# Designing an antibody against a thioredoxin family protein

A tryptophan lying just ahead of the characteristic cysteine pair was the most distinctive residue of the site on this Bacteroidota thioredoxin family protein. Phenylalanines, a lysine-rich loop and a charged helix made up much of the rest. The binder was an antibody Fv.

Target: MKYALIILLWICATTTQSFAQKWNTDFEKAKAEAMQTDRPILLVFQGSDWCAPCIKLEREVWNSPEFADYAKGNLVLLKADFPKRKKNALPKAQQEHNKLLAERYNKNGHFPLVVVLDKNGKTIRSFGYKKVSAKEYIKLIEGGKP

Starting design: VH: QVQLQESGPGLVKPSETLSLTCTVSGGSISSSNDYWGWIRQPPGKGLEWIGSIDSSGSTSYNPSLKSRVTISVDTSKNQFSLKMNSMTAADTAVYYCARSEDYEDDDDDDLYDGIVDYWGQGTLVTVSS VL: QSALTQPPSVSGAPGQRVAISCTGSSANVGAGFDFHWYQQLPRTAPKLLIYGNNKRPSGVPDRFSGSQSGTSASLVITGLQPEDEADYFCQSYLFWLGATVFGTGTKVTVL

This is the structural model for those sequences.
């Protein structure tokens, strides 16, 4: 009975880790990971507390089981968030970091903007929100049509 | 109570560099919430933002002017400055220094960025042809 | 580069209502962004008149009001007074770049 409870807690801990997605917020760290793993970077520009299509994209794609499974083997995830609520304000250094990314990859201010970068930070493709399944959105990330 | 005062030459020869300084009083230039900037207005025309600098030394510039503009801060003198290279007659304008704040209203849960709440009196800079 | 377009001039008699439009020239200007407004009396520096689309700083009369819809903003002056004769500028802030954009300006004439 003691060992059965320990095994259940052990299983819960491992399954929780399987569902967690790690979004980098530091571009240099994301590039280092991309170089080490030989994977593209998925850079997402978002407004987490004001941008309705950004919120839909997170709910429908980023938080889907399909995307979680795909991303863990195929992508380095990087987010650049621009919240508007006082309670959600980012540290000053993070704000400046995100503005530098936007100057480089989102000069025209599209939200959401999803940018696929190679491991050296060169843009491969970019697109916005599309009302498609998570599986179809993954095809866009790979360079196909939904 | 924040006051801004521009200083510098009123006359610049073509191709030379404009150098202006803004002296801040009634407040500290080191405030983490403030941006310090330059705006110009050609005679009889509209306002053109030149650029700004924050307390960390991070700058933003108007893309059309960026190649010839430098804004800097001297915290020991409570001043910030503008240098603009390669002046032409088209650069003749009143130059304002200004303060921008990235939040203003305690009655609202939102941040309101880029509010220019304090302006200097302006200084006319003439570029003689 | 993006711009904010305003009518060059509007006019009205004392007591009338005037409205000043401010329209982004592209999809990346005005949409979902805050608009600010400045009044510039003759031979003076501009002064903040409206911020955050519709908020008045202390000391600005309630006959001044602002609104925002899509990529456009509007400043309305009701009960027009002779002292309202000035130039009016809208402004947006490109938060992802830390960049300020002013409108082309509108001269209000009181007849």
């Amino acid at each position: 009975m003691k060992y059965a409870l320990i095994i259940l807690l052990w299983i819960c801990a491992t399954t929780t880790q399987s569902f967690a997605q790690k979004w980098n917020t530091d571009f240099e760290k994301a590039k280092a990971e991309a170089m080490q793993t030989d994977r593209p970077i998925l850079l997402v520009f978002q407004g987490s507390d004001w941008c309705a299509p950004c919120i839909k994209l997170e709910r429908e794609v980023w938080n889907s089981p399909e995307f979680a499974d795909y991303a863990k083997g195929n992508l380095v995830l990087l987010k650049a968030d621009f919240p508007k609520r006082k309670k959600n304000a980012l540290p000053k250094a993070q704000q400046e970091h995100n503005k530098l990314l936007a100057e480089r990859y989102n000069k025209n201010g599209h939200f959401p903007l999803v940018v696929v970068l190679d491991k050296n930070g060169k843009t491969i493709r970019s697109f916005g929100y599309k009302k498609v399944s998570a599986k179809e959105y993954i095809k866009l990330i790979e360079g196909g049509k939904p | 109570q924040v006051q801004l005062q521009e200083s510098g030459p009123g006359l610049v020869k073509p191709s030379e560099t404009l150098s202006l300084t803004c002296t801040v009083s009634g407040g500290s230039i080191s405030s983490s919430n403030d941006y310090w900037g330059w705006i110009r207005q050609p005679p009889g025309k509209g306002l053109e933002w030149i650029g700004s600098i924050d307390s960390s030394g991070s700058t933003s510039y108007n893309p059309s002017l960026k190649s010839r503009v430098t804004i800097s801060v001297d915290t020991s003198k409570n001043q910030f400055s503008l240098k603009m290279n390669s002046m032409t007659a088209a650069d003749t304008a009143v130059y304002y220094c200004a303060r921008s704040e990235d939040y203003e209203d305690d009655d609202d849960d939102d941040l309101y960025d880029g509010i220019v709440d304090y302006w200097g009196q302006g200084t006319l800079v003439t570029v003689s042809s | 580069q993006s711009a904010l377009t305003q009518p060059p001039s509007v006019s009205g008699a004392p007591g009338q209502r005037v409205a000043i439009s401010c329209t982004g020239s592209s999809a990346n200007v005005g949409a979902g962004f805050d608009f600010h407004w400045y009044q510039q009396l003759p031979r003076t520096a501009p002064k903040l008149l409206i911020y955050g689309n519709n908020k008045r700083p202390s000391g600005v009369p309630d006959r001044f009001s602002g609104s925002q819809s899509g990529t456009s903003a509007s400043l309305v002056i009701t009960g027009l007074q002779p002292e309202d004769e000035a130039d009016y500028f809208c402004q947006s802030y490109l938060f992802w770049l830390g960049a300020t954009v002013f409108g082309t300006g509108t001269k209000v004439t009181v007849l």

All structures and binding outcomes here were predicted by computer, and none was measured. HC and LC mark heavy- and light-chain residues, numbered sequentially along each chain; unmarked residues belong to the target. Each trial mutated the working design, the best so far, and was compared with it.

## Trial 1: HC p.Tyr35Trp and HC p.Asp54Gly

HC Tyr35 in CDR-H1 grazed Lys92 and Lys99, while HC Asp54 in CDR-H2 lay near the like-charged Glu96. Predicted affinity was essentially unchanged, so the starting design stayed. The tryptophan rested against Glu96, the glycine made no lasting contact, and LC Asn28 gained a hydrogen bond to Asn108. Removing the apparent repulsion brought no net benefit in this pairing.

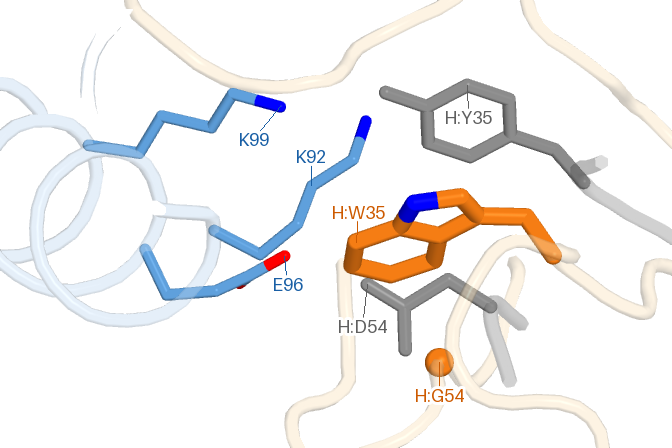
HC p.Tyr35Trp and HC p.Asp54Gly near Lys92, Glu96 and Lys99, with old side chains gray, new ones orange and target residues blue. The close-ups each come from a single predicted structure, whose polar contacts are dashed; a bond that most other predictions lack is treated as absent in the text.

## Trial 2: HC p.Leu111Val and LC p.Phe95Ile

HC Leu111 in CDR-H3 hydrogen-bonded to Lys84 through its backbone and leaned on Lys86. LC Phe95 in CDR-L3 nestled against Trp50, Phe82 and Phe111. The modelled interface deteriorated, and the pair was dropped. Isoleucine reached only Phe82, while valine lost the Lys86 contact and the bond to Lys84's main chain. A branched side chain probably filled the aromatic cluster less well than a flat ring.

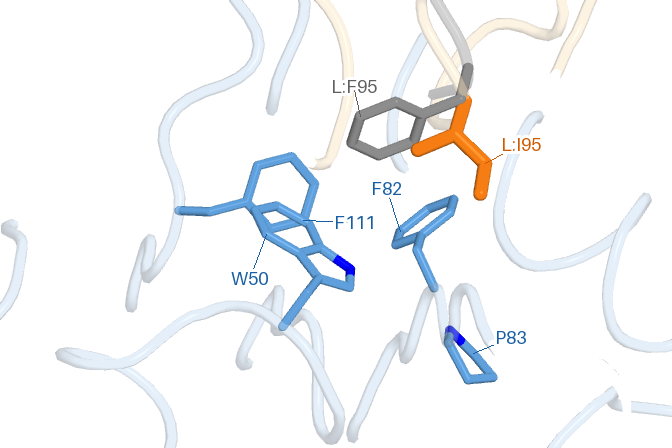
LC p.Phe95Ile beside Trp50, Phe82, Pro83 and Phe111.

## Trial 3: HC p.Ser58Arg and HC p.Asp109Trp

HC Ser58 in CDR-H2 hydrogen-bonded to Glu96. HC Asp109 in CDR-H3 formed a salt bridge with Arg85 and a main-chain bond with Lys86. Predicted affinity was far lower, and neither mutation was kept. The antibody could no longer be placed reliably, leaving the new contacts unknown. Crowding at either position, or the lost salt bridge, may have been responsible.

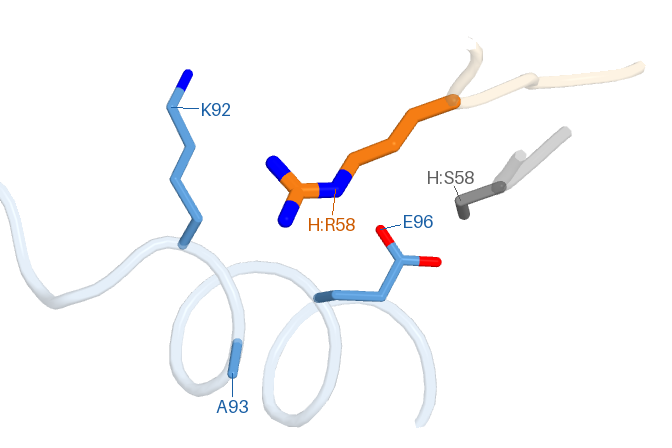
HC p.Ser58Arg near Lys92, Ala93 and Glu96.

## Trial 4: HC p.Asp110Glu and LC p.Asn28Ala

HC Asp110 in CDR-H3 lay against Lys84, and LC Asn28 in CDR-L1 against Asn108. The modelled interaction held about level, leaving the working design as it was. Glutamate only brushed Lys84, Arg85 and Lys86, and alanine had no stable partner. Neither original contact seemed essential.

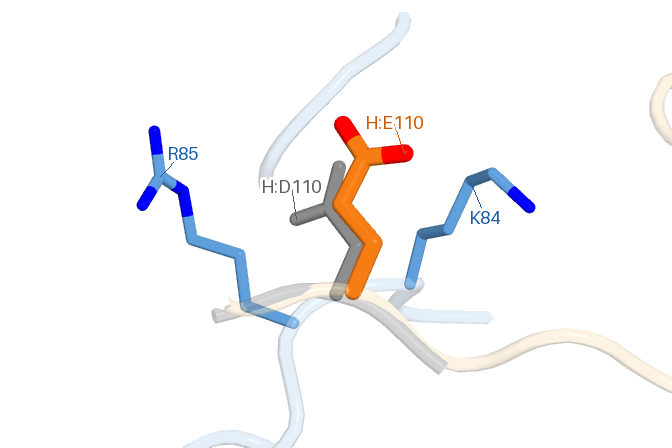
HC p.Asp110Glu beside Lys84 and Arg85.

## Trial 5: HC p.Asp105Tyr and LC p.Leu97Asn

The backbone of HC Asp105 in CDR-H3 bonded to Lys86, while LC Leu97 in CDR-L3 rested on Glu103. The modelled interface deteriorated sharply, and both mutations were discarded. No trustworthy binding arrangement emerged. Losing an acid near the basic loop, or a nonpolar contact with the helix, could each have contributed.

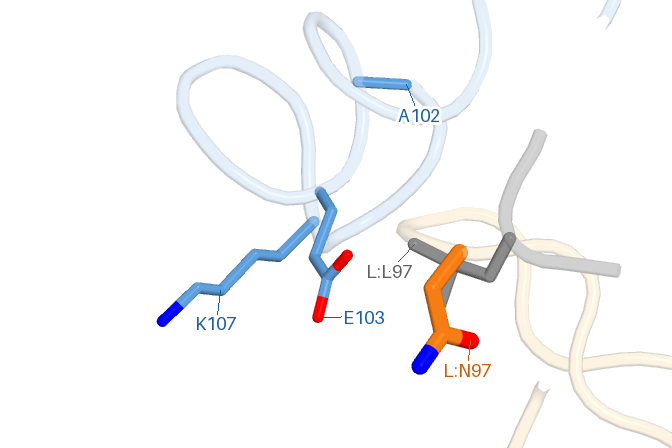
LC p.Leu97Asn, overlaid on the earlier design's pose, near Ala102, Glu103 and Lys107.

## Trial 6: HC p.Ser58Asn and LC p.Leu97Trp

These mutations replaced the serine bonded to Glu96 and the leucine touching Glu103. Predicted affinity was lower, so the pair was set aside. Asparagine merely skimmed Glu96, although tryptophan still met Glu103. The missing hydrogen bond or the bulkier ring might explain the decline.

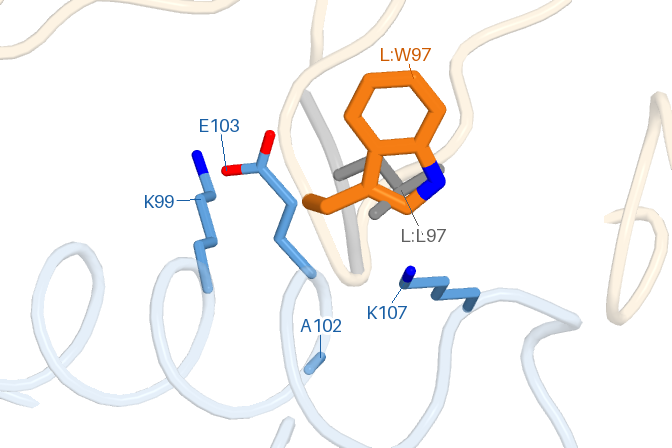
LC p.Leu97Trp among Lys99, Ala102, Glu103 and Lys107.

## Trial 7: HC p.Tyr35Gly and LC p.Phe95Gln

HC Tyr35 had only glancing contact with Lys92 and Lys99, whereas LC Phe95 sat in the aromatic cluster. The modelled interaction became much weaker, and the working design stood. Glycine held no contact, and glutamine just grazed Phe82 and Lys99. Neighboring LC Trp96 also lost its hold on Lys107 and Asn108. A polar amide probably suited the cluster poorly, though removing the tyrosine ring may have added to the cost.

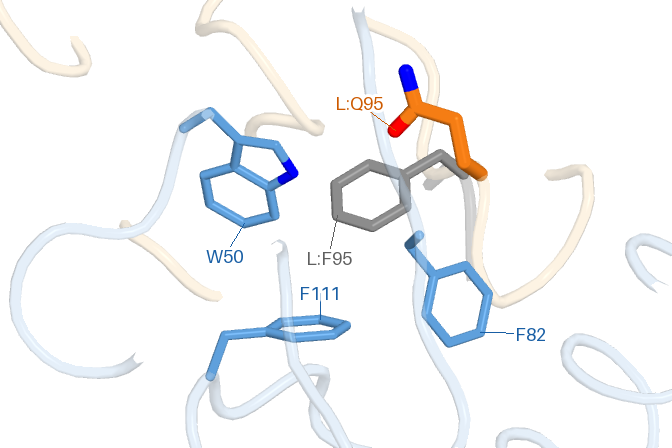
LC p.Phe95Gln beside Trp50, Phe82 and Phe111.

## Trial 8: HC p.Asp108Tyr and LC p.Trp96Asp

HC Asp108 in CDR-H3 made a backbone hydrogen bond to Lys86. LC Trp96 fitted among Phe82, Ala102, Lys107, Asn108, Gly109 and Phe111, bonding to the main chain of Asn106 and Lys107. Predicted affinity was far lower, and the variant was rejected. Its position on the target was too uncertain to interpret. A small charged group could hardly replace an indole that supplied both broad packing and a hydrogen-bond donor, but the HC mutation may also have mattered.

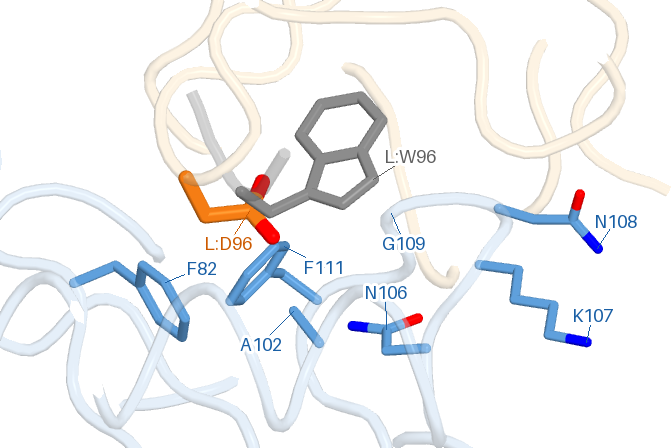
LC p.Trp96Asp among Phe82, Ala102, Asn106, Lys107, Asn108, Gly109 and Phe111.

## Trial 9: HC p.Asp110Asn and LC p.Tyr93Phe

HC Asp110 adjoined Lys84, and LC Tyr93 in CDR-L3 lightly touched Lys99. The modelled interface neither improved nor deteriorated appreciably, so nothing was carried forward. Asparagine brushed Lys84 and Arg85, while phenylalanine made no persistent contact. Both the acid's charge and the tyrosine's hydroxyl appeared dispensable.

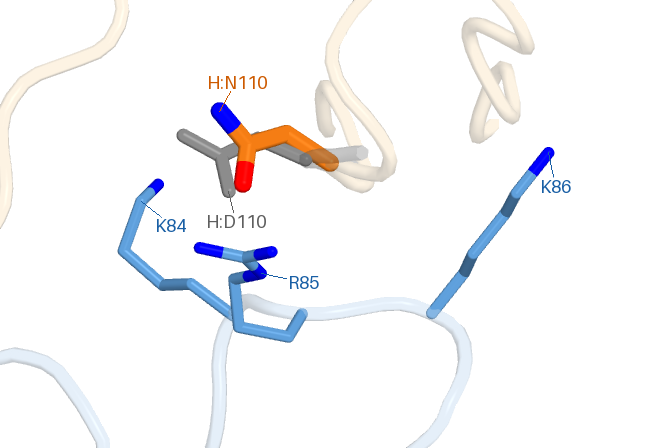
HC p.Asp110Asn near Lys84, Arg85 and Lys86.

## Trial 10: HC p.Leu111Val and LC p.Phe95Met

HC Leu111 held Lys84 and Lys86, and LC Phe95 engaged Trp50, Phe82 and Phe111. The modelled interaction got weaker, and the pair was not retained. Valine kept the Lys86 contact but lost the bond to Lys84's main chain. Methionine only skimmed Phe82, Pro83 and Lys84, and LC Trp96 again lost contacts. As with isoleucine, hydrophobicity alone seemed a poor substitute for the ring, although both variants also carried the valine.

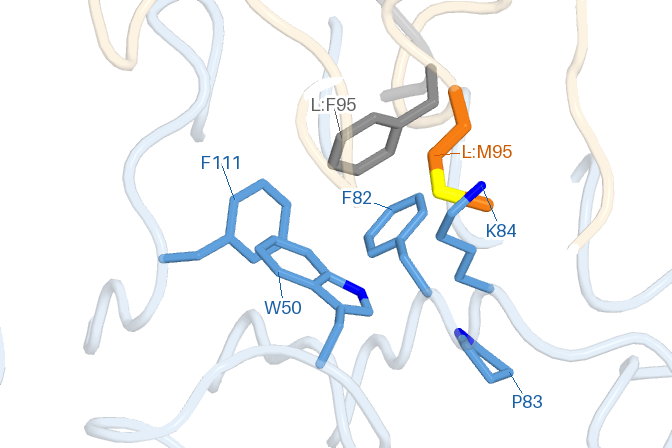
LC p.Phe95Met near Trp50, Phe82, Pro83, Lys84 and Phe111.

## Trial 11: HC p.Asp105Gln and LC p.Leu97Trp

HC Asp105 bonded to Lys86 through its backbone, and LC Leu97 lay along Glu103. Predicted affinity was lower, and the starting design remained in place. Glutamine lost its contact, tryptophan reached Glu103 and Lys107, and the antibody shifted. Lys84 gained salt bridges with HC Asp110 and HC Asp113 but lost its bridge to LC Asp34 and its main-chain bond with HC Leu111. The new ion pairs apparently did not compensate for the disturbed fit.

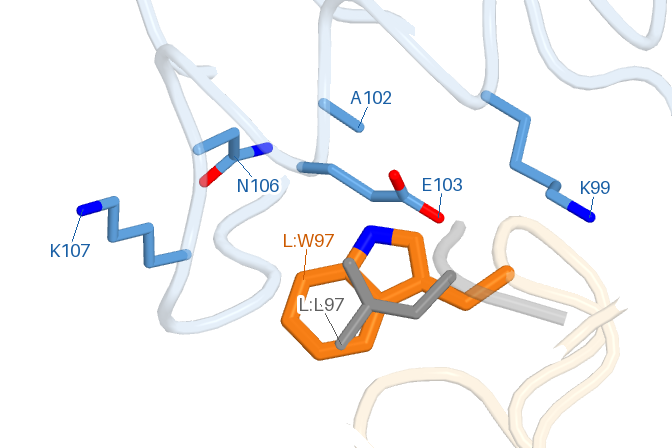
LC p.Leu97Trp among Lys99, Ala102, Glu103, Asn106 and Lys107.

## Trial 12: HC p.Ser32Arg and HC p.Ser58Lys

HC Ser32 in CDR-H1 grazed Lys92, and HC Ser58 bonded to Glu96. The modelled interface deteriorated severely, so neither mutation survived. Arginine found no stable partner, and lysine lay against Glu96 without forming a salt bridge. Long, positive side chains may have been unwelcome beside a helix that already carried Lys92 and Lys99.

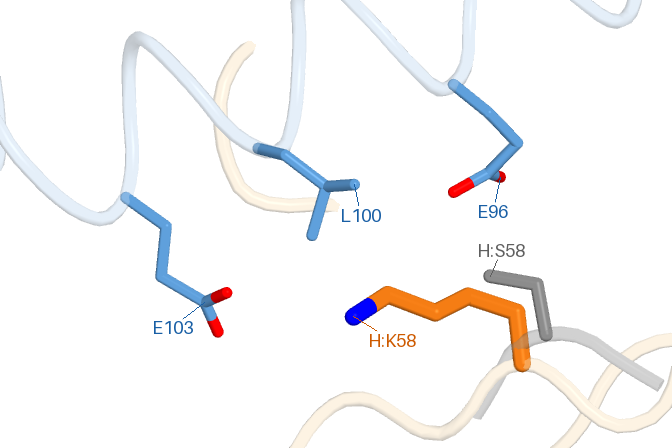
HC p.Ser58Lys near Glu96, Leu100 and Glu103.

## Trial 13: HC p.Asp110Leu and HC p.Leu111Val

HC Asp110 touched Lys84, while HC Leu111 bonded to Lys84 and rested on Lys86. The modelled interaction got stronger, and this variant became the working design. The new leucine lay against Lys84 and Arg85, valine preserved its predecessor's contacts, and HC Asp106 gained a salt bridge with Lys86. Lysine and arginine have long nonpolar stems, which leucine plausibly covered, though neither mutation was tested alone. Valine's presence here also pointed to the LC Phe95 replacements as the likelier problem in trials 2 and 10.

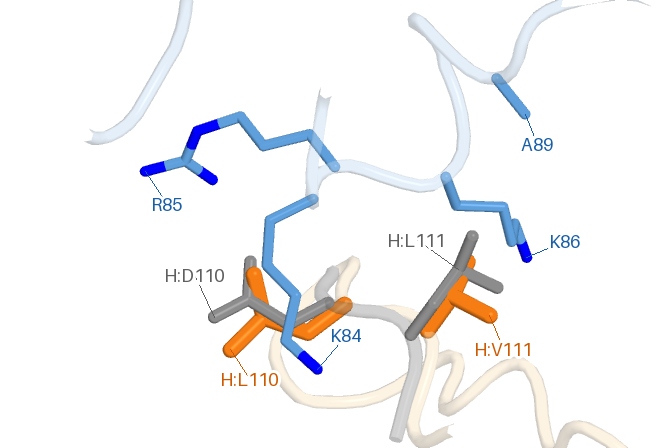
HC p.Asp110Leu and HC p.Leu111Val beside Lys84, Arg85, Lys86 and Ala89.

## Trial 14: HC p.Ser60Val and HC p.Asp113Lys

Neither HC Ser60 in CDR-H2 nor HC Asp113 in CDR-H3 had a lasting target contact. Predicted affinity was higher, and both mutations joined the working design. Lysine hydrogen-bonded to Gln95, probably helped by its longer reach, while the new valine still made no steady contact. HC Ser58 lost contact with Glu96, and HC Val111 kept only part of its hydrogen bonding to Lys84. The Gln95 bond offered a plausible explanation, but an indirect effect of HC Val60 remained possible.

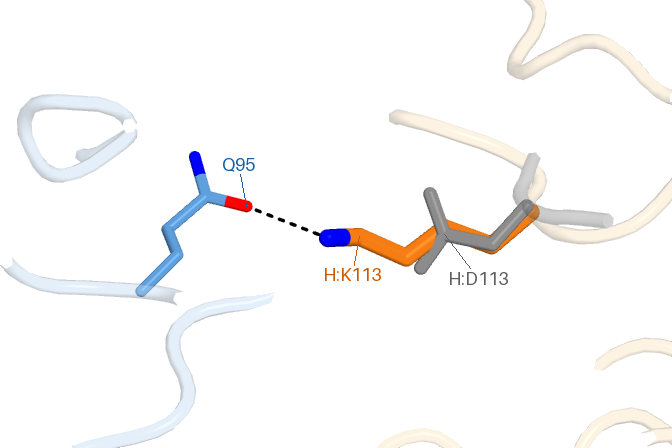
HC p.Asp113Lys beside Gln95.

## Trial 15: LC p.Phe95Gly and LC p.Leu97Phe

LC Phe95 occupied the aromatic cluster, and LC Leu97 contacted Glu103. The modelled interaction became far weaker, so the working design was left untouched. The prediction gave no dependable placement. Glycine presumably emptied the cluster and loosened CDR-L3, while the ring at LC position 97 may have fitted poorly.

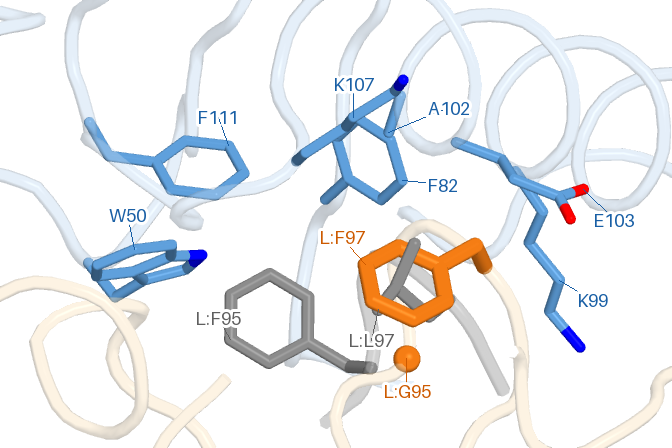
LC p.Phe95Gly and LC p.Leu97Phe near Trp50, Phe82, Lys99, Ala102, Glu103, Lys107 and Phe111.

## The resulting design and what the target wanted

The best design came from trial 14 and carried HC p.Ser60Val, p.Asp110Leu, p.Leu111Val and p.Asp113Lys. Its interface was modelled confidently, and its predicted affinity was far higher than at the start.

Final design: VH: QVQLQESGPGLVKPSETLSLTCTVSGGSISSSNDYWGWIRQPPGKGLEWIGSIDSSGSTVYNPSLKSRVTISVDTSKNQFSLKMNSMTAADTAVYYCARSEDYEDDDDDLVYKGIVDYWGQGTLVTVSS VL: QSALTQPPSVSGAPGQRVAISCTGSSANVGAGFDFHWYQQLPRTAPKLLIYGNNKRPSGVPDRFSGSQSGTSASLVITGLQPEDEADYFCQSYLFWLGATVFGTGTKVTVL

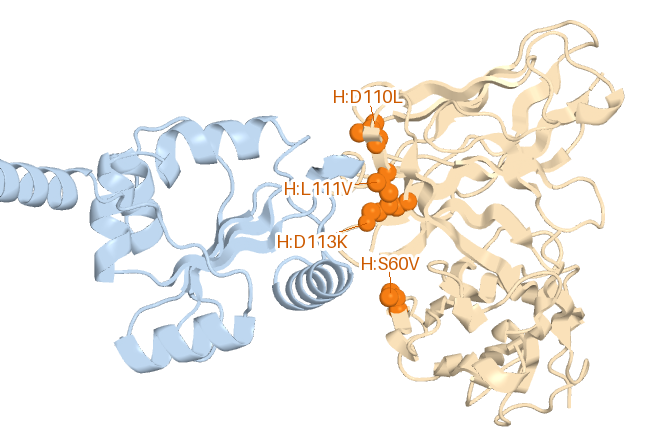
The whole final complex, with the target pale blue, the binder pale orange and side chains that differ from the start as orange spheres.

The predictions favored keeping CDR-L3 intact: LC Phe95 against Trp50, Phe82 and Phe111, LC Trp96 beside it and bonded to the Lys107 backbone, and a modestly sized LC Leu97 against Glu103.

Along the basic loop, they favored a mix of nonpolar and acidic side chains. HC Leu110 and HC Val111 covered Lys84, Arg85 and Lys86, with main-chain bonds from HC Asp109 and HC Val111. Salt bridges joined HC Asp106 to Lys86 and LC Asp34 to Lys84. On the helix, HC Lys113 supplied a long donor for Gln95, and framework HC Lys66 paired with Glu103.

Although mutations always came in pairs, the predictions argued against removing the rings at LC 95 and 96, putting aromatics or asparagine at LC 97, enlarging HC Ser58, or trading the acids at HC 105, 108 and 109 for bulky rings.